Biochemist: The target is a DUF7831 domain-containing protein, possibly just one domain of it, with this sequence: MPIIHQFDITRDDLHKNRGVLYVFGDNLTNNGLGGQAKEMRGEPNAVGIPTKKRPSMEEGSFFSDADFDAVVPLMSARFDRLIRHLEKGGIVVIPAAGLGTQRAELAKRAPKINAFLTDQLIRLFDRFPARIS

The starting design is a 73-residue minibinder: SLEDKRTQLAFKIYLLPVFSSYYSAGKIPSREEFEAHVAKFPMEGLSESLIKKLMDLAEDLFSQYQEVIRAEQ

In silico complex, binder last:
Amino acid sequence: MPIIHQFDITRDDLHKNRGVLYVFGDNLTNNGLGGQAKEMRGEPNAVGIPTKKRPSMEEGSFFSDADFDAVVPLMSARFDRLIRHLEKGGIVVIPAAGLGTQRAELAKRAPKINAFLTDQLIRLFDRFPARIS
Amino acid sequence: SLEDKRTQLAFKIYLLPVFSSYYSAGKIPSREEFEAHVAKFPMEGLSESLIKKLMDLAEDLFSQYQEVIRAEQ
């Protein structure tokens, strides 16, 4: 299956599987090792999807739907990279816990951005089969 | 239909984090626990054919999850 939902992603996995793209929830500063970024940030085969403004848990660090117009092109570009990789026969790994579902509280704080993220995921899964691993 | 596909993905997005919480404890939910989680997903107003697809997806995901846990034992 070209898309894998994986429960326990480690930095060693990224090292051993350089041809695989690993997706994580990211922030606009592209800094910090909280959450999913702990095992993935800094690796050439890690793909960050923006789900927060900053790594902190302060109120200003979260997206709201006021950020929609700024976030859409960034999020779209990251999914375009995933689609191009899958079209070439590559493998994409997505955390089983999801994107924006933990520290980012995306559904609660930015439901319109969350709906856009869901639409991007639908486009991916509609074209490429996925499996749990 | 596109709306049916959106609902199936929303259901998967709902259910995978549930399995992720059990995975952290190295556990497989009982049939009763699993059915309780599935029942929390809103199905009001969905067609019978879509509900069947969601139940089939739930069983497939549960089977895949069990394979993951059992392979790690």
């Amino acid at each position: 299956m070209p898309i894998i939902h994986q429960f326990d992603i480690t930095r060693d996995d990224l090292h051993k599987n350089r041809g695989v793209l690993y997706v994580f929830g990211d922030n606009l500063t592209n800094n910090g090792l909280g959450g999913q970024a702990k095992e993935m940030r800094g690796e050439p085969n890690a793909v960050g999807i923006p789900t927060k403004k900053r790594p902190s848990m302060e109120e200003g660090s979260f997206f709201s739907d006021a950020d929609f117009d700024a976030v859409v092109p960034l999020m779209s570009a990251r999914f375009d990279r995933l689609i191009r990789h899958l079209e070439k026969g590559g493998i994409v790994v997505i955390p089983a816990a999801g994107l924006g579902t933990q520290r980012a509280e995306l559904a609660k704080r930015a439901p319109k951005i969350n709906a856009f993220l869901t639409d991007q995921l639908i486009r991916l899964f509609d074209r490429f089969p996925a499996r749990i691993s | 239909s596109l709306e049916d596909k959106r609902t199936q993905l929303a259901f998967k997005i709902y259910l995978l984090p549930v399995f992720s919480s059990y995975y952290s404890a190295g556990k497989i939910p009982s049939r009763e626990e699993f059915e309780a989680h599935v029942a929390k997903f809103p199905m009001e107003g969905l067609s019978e054919s879509l509900i069947k697809k969601l139940m089939d997806l739930a069983e497939d995901l549960f089977s895949q999850y069990q394979e993951v846990i059992r392979a790690e034992q």

Where does it sit?

Structural biologist: Across a site made of helix, strand and loop. The binder's first helix runs from target residues Asp119, Leu121, Ile122, Phe125 and Asp126 past His5 and Ala97 to Phe7 and Asp8. Its third helix meets the target's Phe7, Arg131, Ile132 and Ser133. All structures and binding effects here are computed, and would take experiments to confirm.

Biochemist: Does mutating the binder with Leu9Tyr and Tyr65Leu help or hurt?

Structural biologist: It hurts predicted binding badly. Leu9 originally rests against target Leu121, Ile122 and Phe125, and binder Tyr65 against target Phe7. The mutant has no reliable placement. Tyrosine may crowd the first patch, or leucine may underfill the second, but the two effects can't be separated.

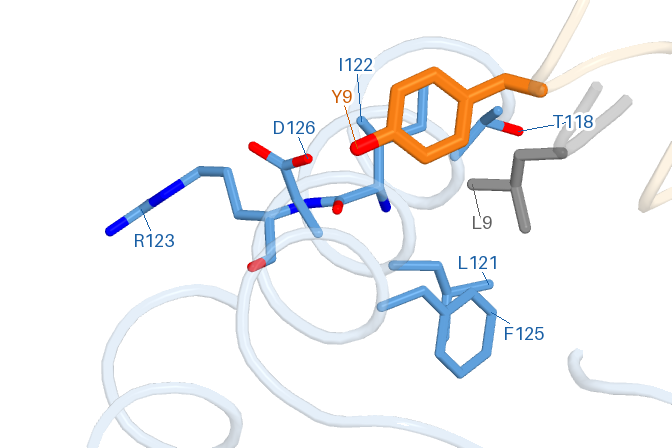
Leu9Tyr overlaid on the starting pose, with the old side chain gray, the new one orange, and target residues including Leu121, Ile122 and Phe125 blue. These views use one predicted model apiece and draw its polar contacts as dashes; the discussion ignores those that don't recur across predictions.

Biochemist: Do Pro29Leu and Glu32Lys compromise recognition of the target?

Structural biologist: No, predicted recognition improves, and this mutant becomes the current lead. Neither position 29, in a loop, nor 32, in the second helix, holds a target contact before or after. Elsewhere, binder Phe19, Ser20 and Val68 gain contacts with target Ile132, Ala96 and Phe7, respectively, while binder Lys12 leaves target Phe125. The pair may act indirectly, by adjusting how the helices sit.

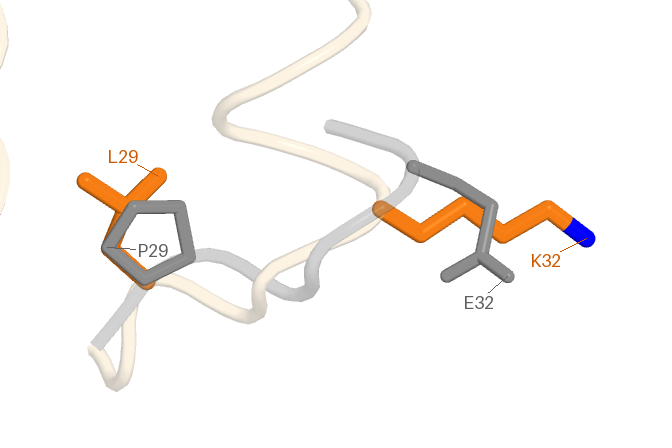
Pro29Leu and Glu32Lys, with no target residue near enough to show.

Biochemist: Would you keep or drop a mutant with Leu16Ser and Pro17Met?

Structural biologist: Drop it; modelled binding suffers severely. In the lead's first helix, Leu16 nestles against target His5 and Ile132, while Pro17 only grazes target Ala96 and Ala97. No convincing complex emerges afterward. Replacing a greasy contact with small, polar serine is a plausible cause, though methionine may contribute.

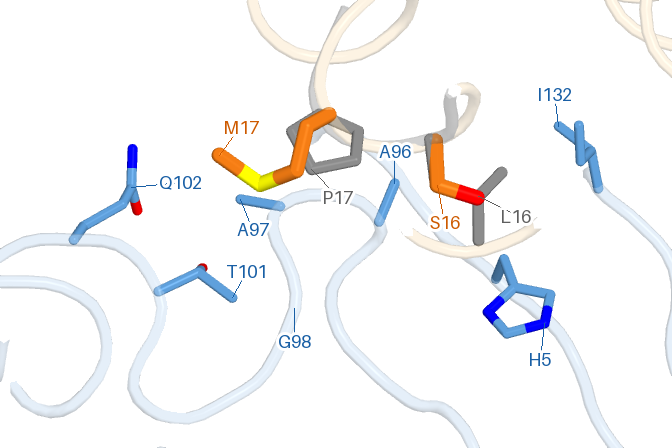
Leu16Ser and Pro17Met overlaid on the lead's pose, near target His5, Ala96, Ala97 and Ile132.

Biochemist: True or false: compared with the current lead, Tyr23Met changes binding very little.

Structural biologist: False; predicted binding deteriorates. This first-helix tyrosine lies against target Phe7 and Asp8. Methionine keeps only Phe7, and binder Tyr65 loses its own contact with that ring. A flexible chain probably covers this loop less well than a broad aromatic one.

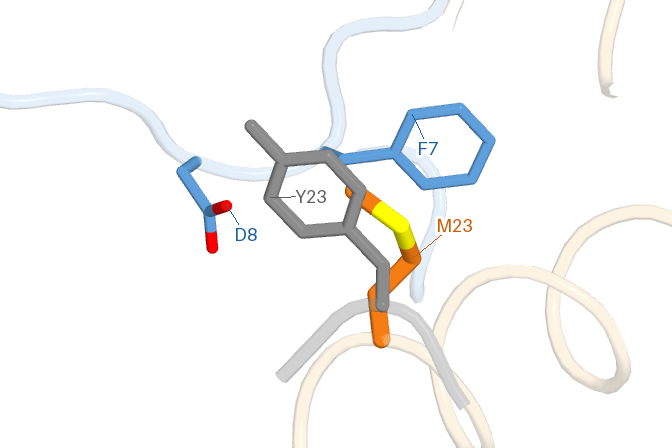
Tyr23Met beside target Phe7 and Asp8.

Biochemist: Does Leu16Asn with Tyr23Val help or hurt?

Structural biologist: It hurts greatly in the model. The lead uses these positions to cover target His5, Ile132, Phe7 and Asp8, and the mutant cannot be placed with confidence. Asparagine brings polarity to a largely nonpolar contact, and valine shortens the reach, so either could be responsible.

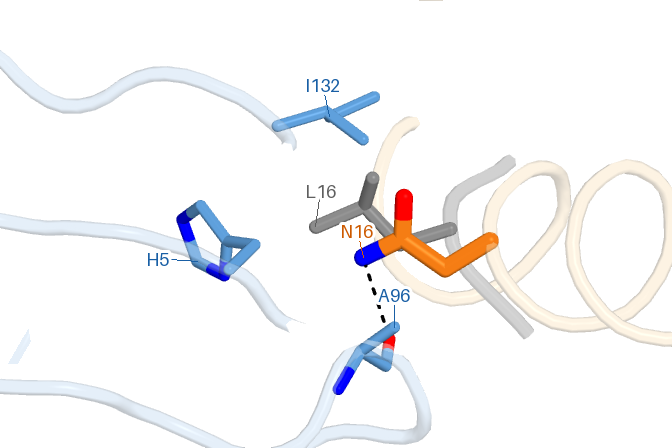
Leu16Asn beside target His5, Ala96 and Ile132.

Biochemist: Does Gln8Met compromise recognition?

Structural biologist: No, computed recognition is essentially unaffected, and the lead stays as it is. Although position 8 belongs to the first helix, neither side chain consistently reaches the target, which probably explains the indifference.

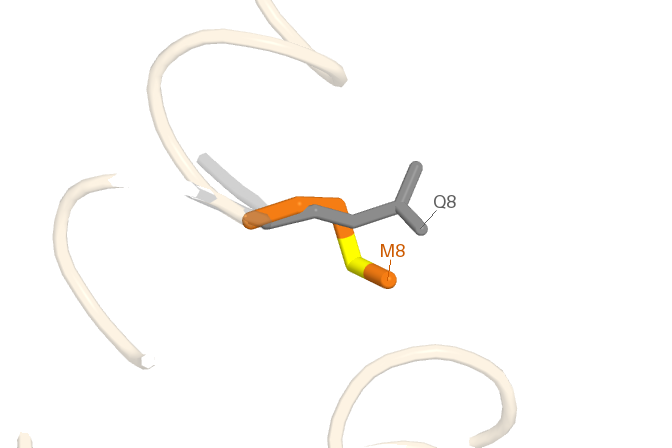
Gln8Met, with no target residue close enough to draw.

Biochemist: Would you keep Tyr23Ile or drop it?

Structural biologist: Drop it; binding is expected to suffer. Like methionine, isoleucine retains target Phe7 but gives up Asp8. Binder Ser20 also loses target Ala96 and Ala97, and binder Tyr65 loses target Phe7. Being hydrophobic is apparently not enough at position 23.

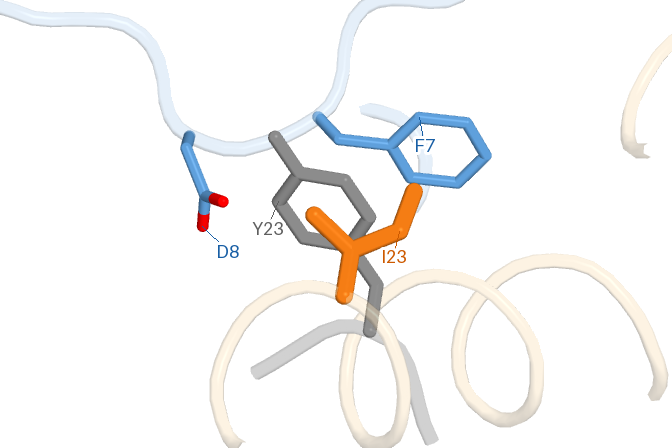
Tyr23Ile beside target Phe7 and Asp8.

Biochemist: True or false: Ile13Glu makes little difference to binding.

Structural biologist: False; predicted binding improves, and the mutation joins Pro29Leu and Glu32Lys in the current lead. Isoleucine, on the first helix, merely brushes target Leu121, whereas glutamate forms a salt bridge with target Arg103. Binder Lys5 also gains contact with target Ile122. The likely benefit is turning an underused hydrophobic side chain into a partner for a nearby positive charge.

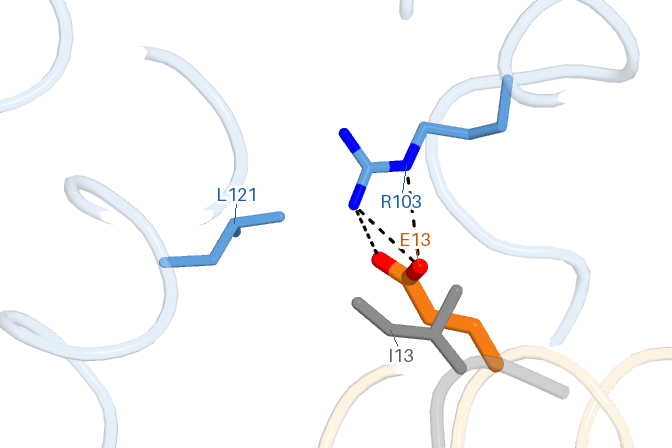
Ile13Glu with target Arg103 and Leu121.

Biochemist: Do Phe19Pro and Gln64Asn together help or hurt?

Structural biologist: They hurt, by a wide predicted margin. Binder Phe19 normally touches target Phe7 and Ile132. Binder Gln64 lies along target Arg131 and Ile132, hydrogen-bonding to the latter's backbone. The mutant finds no dependable binding arrangement. Proline may distort the first helix as well as removing a ring, and asparagine may be too short for that hydrogen bond.

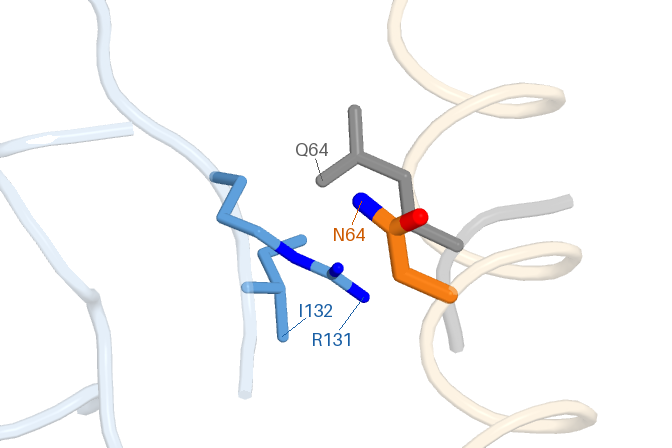
Gln64Asn beside target Arg131 and Ile132.

Biochemist: Does combining Phe19Glu, Tyr23Phe and Val68Leu compromise recognition?

Structural biologist: Yes, modelled recognition is heavily compromised. The binder shifts, and positions 19 and 23 lose their hold on target Phe7, Asp8 and Ile132. Position 68 trades target Phe7, Ile132 and Ser133 for a glancing touch on Arg131. A charge aimed at a hydrophobic patch is a reasonable suspect, but this mutant can't tell us whether phenylalanine alone would serve at 23.

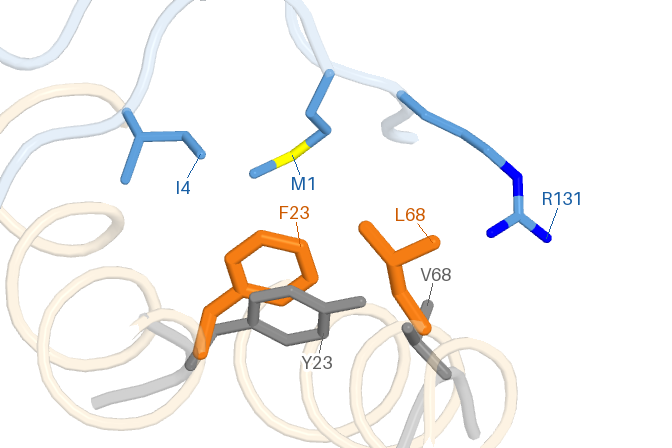
Val68Leu and Tyr23Phe with the binders superimposed, alongside target Met1, Ile4 and Arg131.

Biochemist: Keep or drop the mutant with Leu2Glu, Tyr23Val and Val68Leu?

Structural biologist: Drop it; predicted binding falls sharply. Position 2 loses its faint contact with target Asp119 and Ile122. Valine at 23 leaves target Phe7 and only skims Asp8, while leucine at 68 keeps target Phe7 and Ser133 but loses Ile132. Binder Leu16 gains target Ala96, but binder Ser20 and Tyr65 lose target Ala97 and Phe7, respectively. Thinner packing around Phe7 may explain the result.

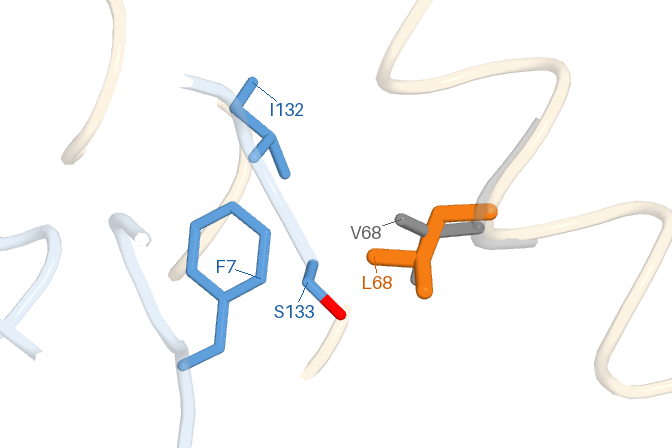
Val68Leu among target Phe7, Ile132 and Ser133.

Biochemist: True or false: Lys5Glu, Lys12Arg and Gln64Tyr together leave binding much the same.

Structural biologist: False; computed binding deteriorates drastically. In the lead, Lys5 forms a salt bridge with target Asp126, Lys12 hydrogen-bonds to target His5, and Gln64 to the backbone of target Ile132. The mutant's position on the target is uncertain. Glutamate could repel Asp126, and the two larger replacements could spoil hydrogen-bond geometry, but none is tested alone.

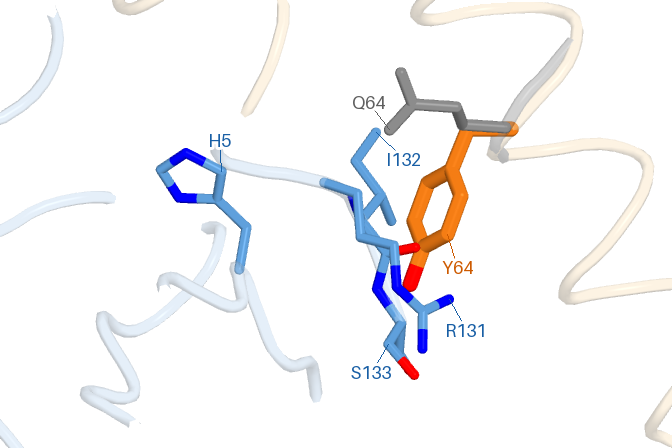
Gln64Tyr overlaid on the lead's pose, near target His5, Arg131, Ile132 and Ser133.

Biochemist: Does Arg6Asn help or hurt?

Structural biologist: It hurts predicted binding. Arginine, early in the first helix, pairs with target Asp119 and lies against Thr118 and Ile122. Asparagine loses the salt bridge and scarcely reaches the other two, and binder Ser20 loses target Ala97. Both length and charge seem useful here.

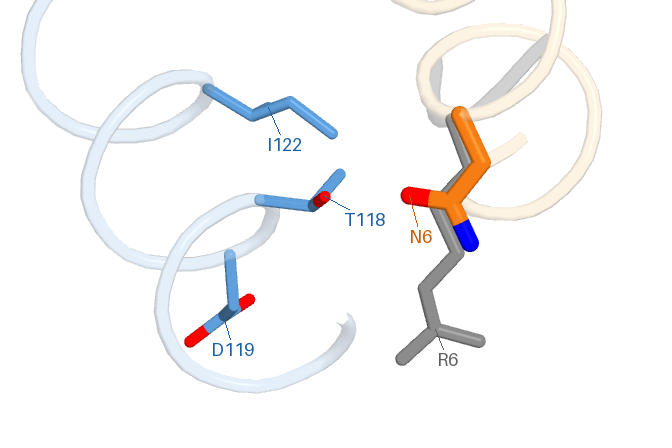
Arg6Asn beside target Thr118, Asp119 and Ile122.

Biochemist: Does Glu13Lys compromise recognition?

Structural biologist: Yes, severely, according to the prediction. The salt bridge to target Arg103 gives way to a hydrogen bond with target Thr118, and binder Ser20 again loses target Ala97. Lysine puts a positive charge near the arginine, which supports the idea that glutamate beats isoleucine through charge pairing.

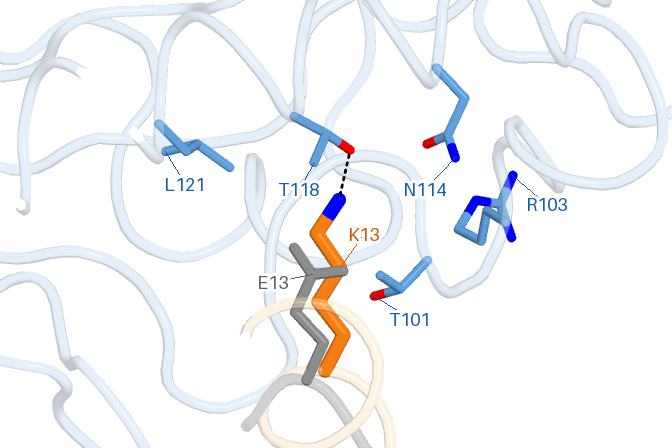
Glu13Lys with target residues including Arg103, Thr118 and Leu121.

Biochemist: Would you keep Phe19Tyr with Leu61Val?

Structural biologist: Drop it; expected binding is much poorer. Tyrosine at 19 still meets target Phe7 but no longer Ile132, while position 61, on the third helix, touches target Ile132 with either side chain. The added hydroxyl or the smaller valine may loosen the fit, though so modest a contact change doesn't fully explain so large a loss.

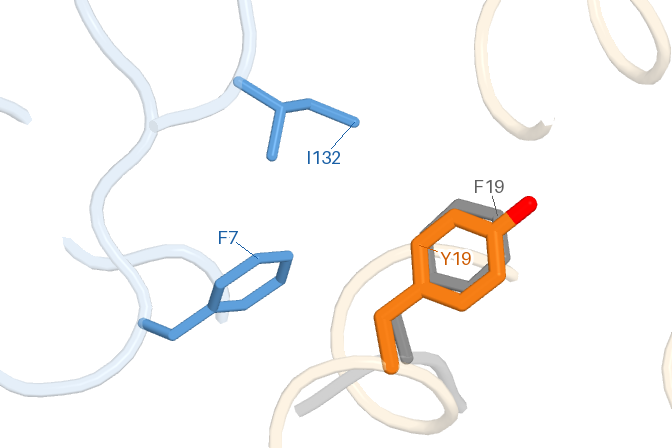
Phe19Tyr beside target Phe7 and Ile132.

Biochemist: True or false: Glu33Asp changes binding very little.

Structural biologist: True, as modelled, so the lead is unchanged. This second-helix position makes no lasting target contact in either form, and the shorter side chain keeps the same charge.

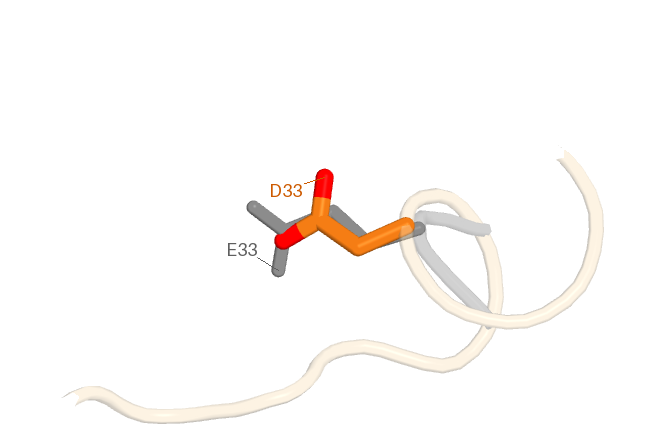
Glu33Asp, with no target residue within drawing range.

Biochemist: Do Gln8Met, Phe34Leu and Arg70Lys help or hurt?

Structural biologist: They help predicted binding, and all three enter the current lead. They sit on the first, second and third helices, and none steadily touches the target before or after. Binder Leu16 does gain target Ala96, perhaps through subtle repacking. Gln8Met alone is about neutral in an earlier lead, but the contacts don't reveal which mutation matters here.

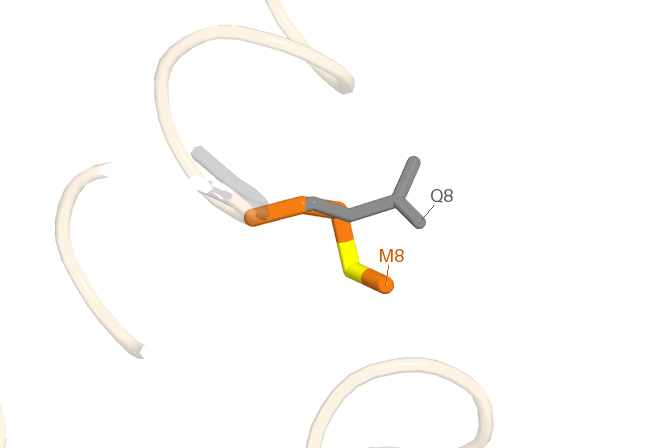
Gln8Met, with no target residue near enough to appear.

Biochemist: Do Lys12Val, Pro17Met and Ser20Val compromise recognition?

Structural biologist: Yes, predicted recognition is compromised. Valine at 12 loses lysine's hydrogen bond to target His5 and its contact with Phe125. Position 17 keeps target Ala97, and position 20 keeps target Phe7, Ala96 and Ala97. Binder Arg6 and Leu16 lose target Thr118 and Ala96, respectively, and binder Ser24 loses a hydrogen bond to target Asp8. Removing lysine may be the main cost, though nothing isolates it.

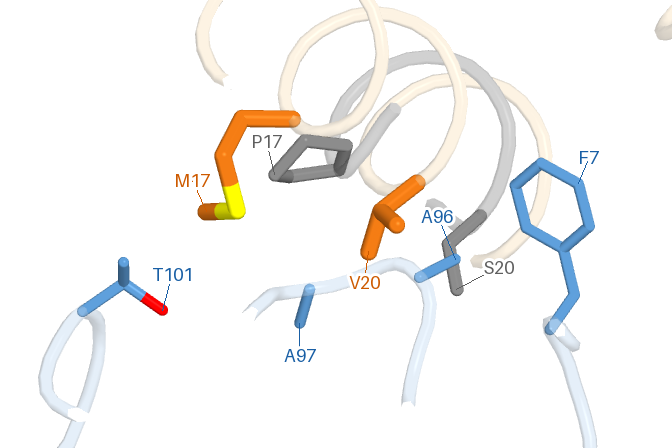
Ser20Val and Pro17Met near target Phe7, Ala96, Ala97 and Thr101.

Biochemist: Which design comes out best overall?

Structural biologist: The lead carrying Gln8Met, Ile13Glu, Pro29Leu, Glu32Lys, Phe34Leu and Arg70Lys. It is predicted to bind far better than the start, with a confidently modelled interface. Its sequence is: SLEDKRTMLAFKEYLLPVFSSYYSAGKILSRKELEAHVAKFPMEGLSESLIKKLMDLAEDLFSQYQEVIKAEQ

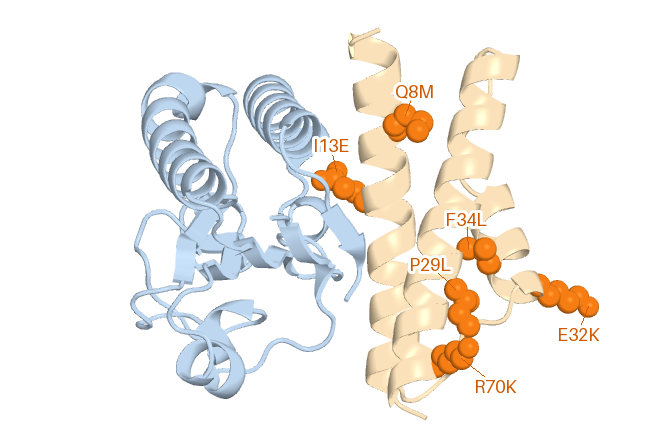
The whole final complex, with the target pale blue, the binder pale orange, and side chains that differ from the start as orange spheres.

Biochemist: So what does this target want from a binder?

Structural biologist: The predictions favor close hydrophobic packing around target Phe7 and Ile132, supplied by binder Leu16, Phe19, Leu61, Tyr65 and Val68, with binder Leu9 covering target Leu121, Ile122 and Phe125. Binder Lys12 and Gln64 add hydrogen bonds to target His5 and the Ile132 backbone. Those preferences rest on combined mutations, so individual contributions remain uncertain.

Single mutations give firmer guidance. They favor tyrosine at 23 to span target Phe7 and Asp8, arginine at 6 for target Asp119, and glutamate at 13 near target Arg103, although that last salt bridge isn't among the final model's steady contacts. Binder Lys5 also matches the charge of target Asp126.

The predictions argue against a positive charge at 13, a short neutral residue at 6 and nonaromatic replacements at 23, and more tentatively against polar residues at 16 or 19, or proline at 19. Positions away from the interface are worth varying too, since they may improve how the contacting helices settle onto the target.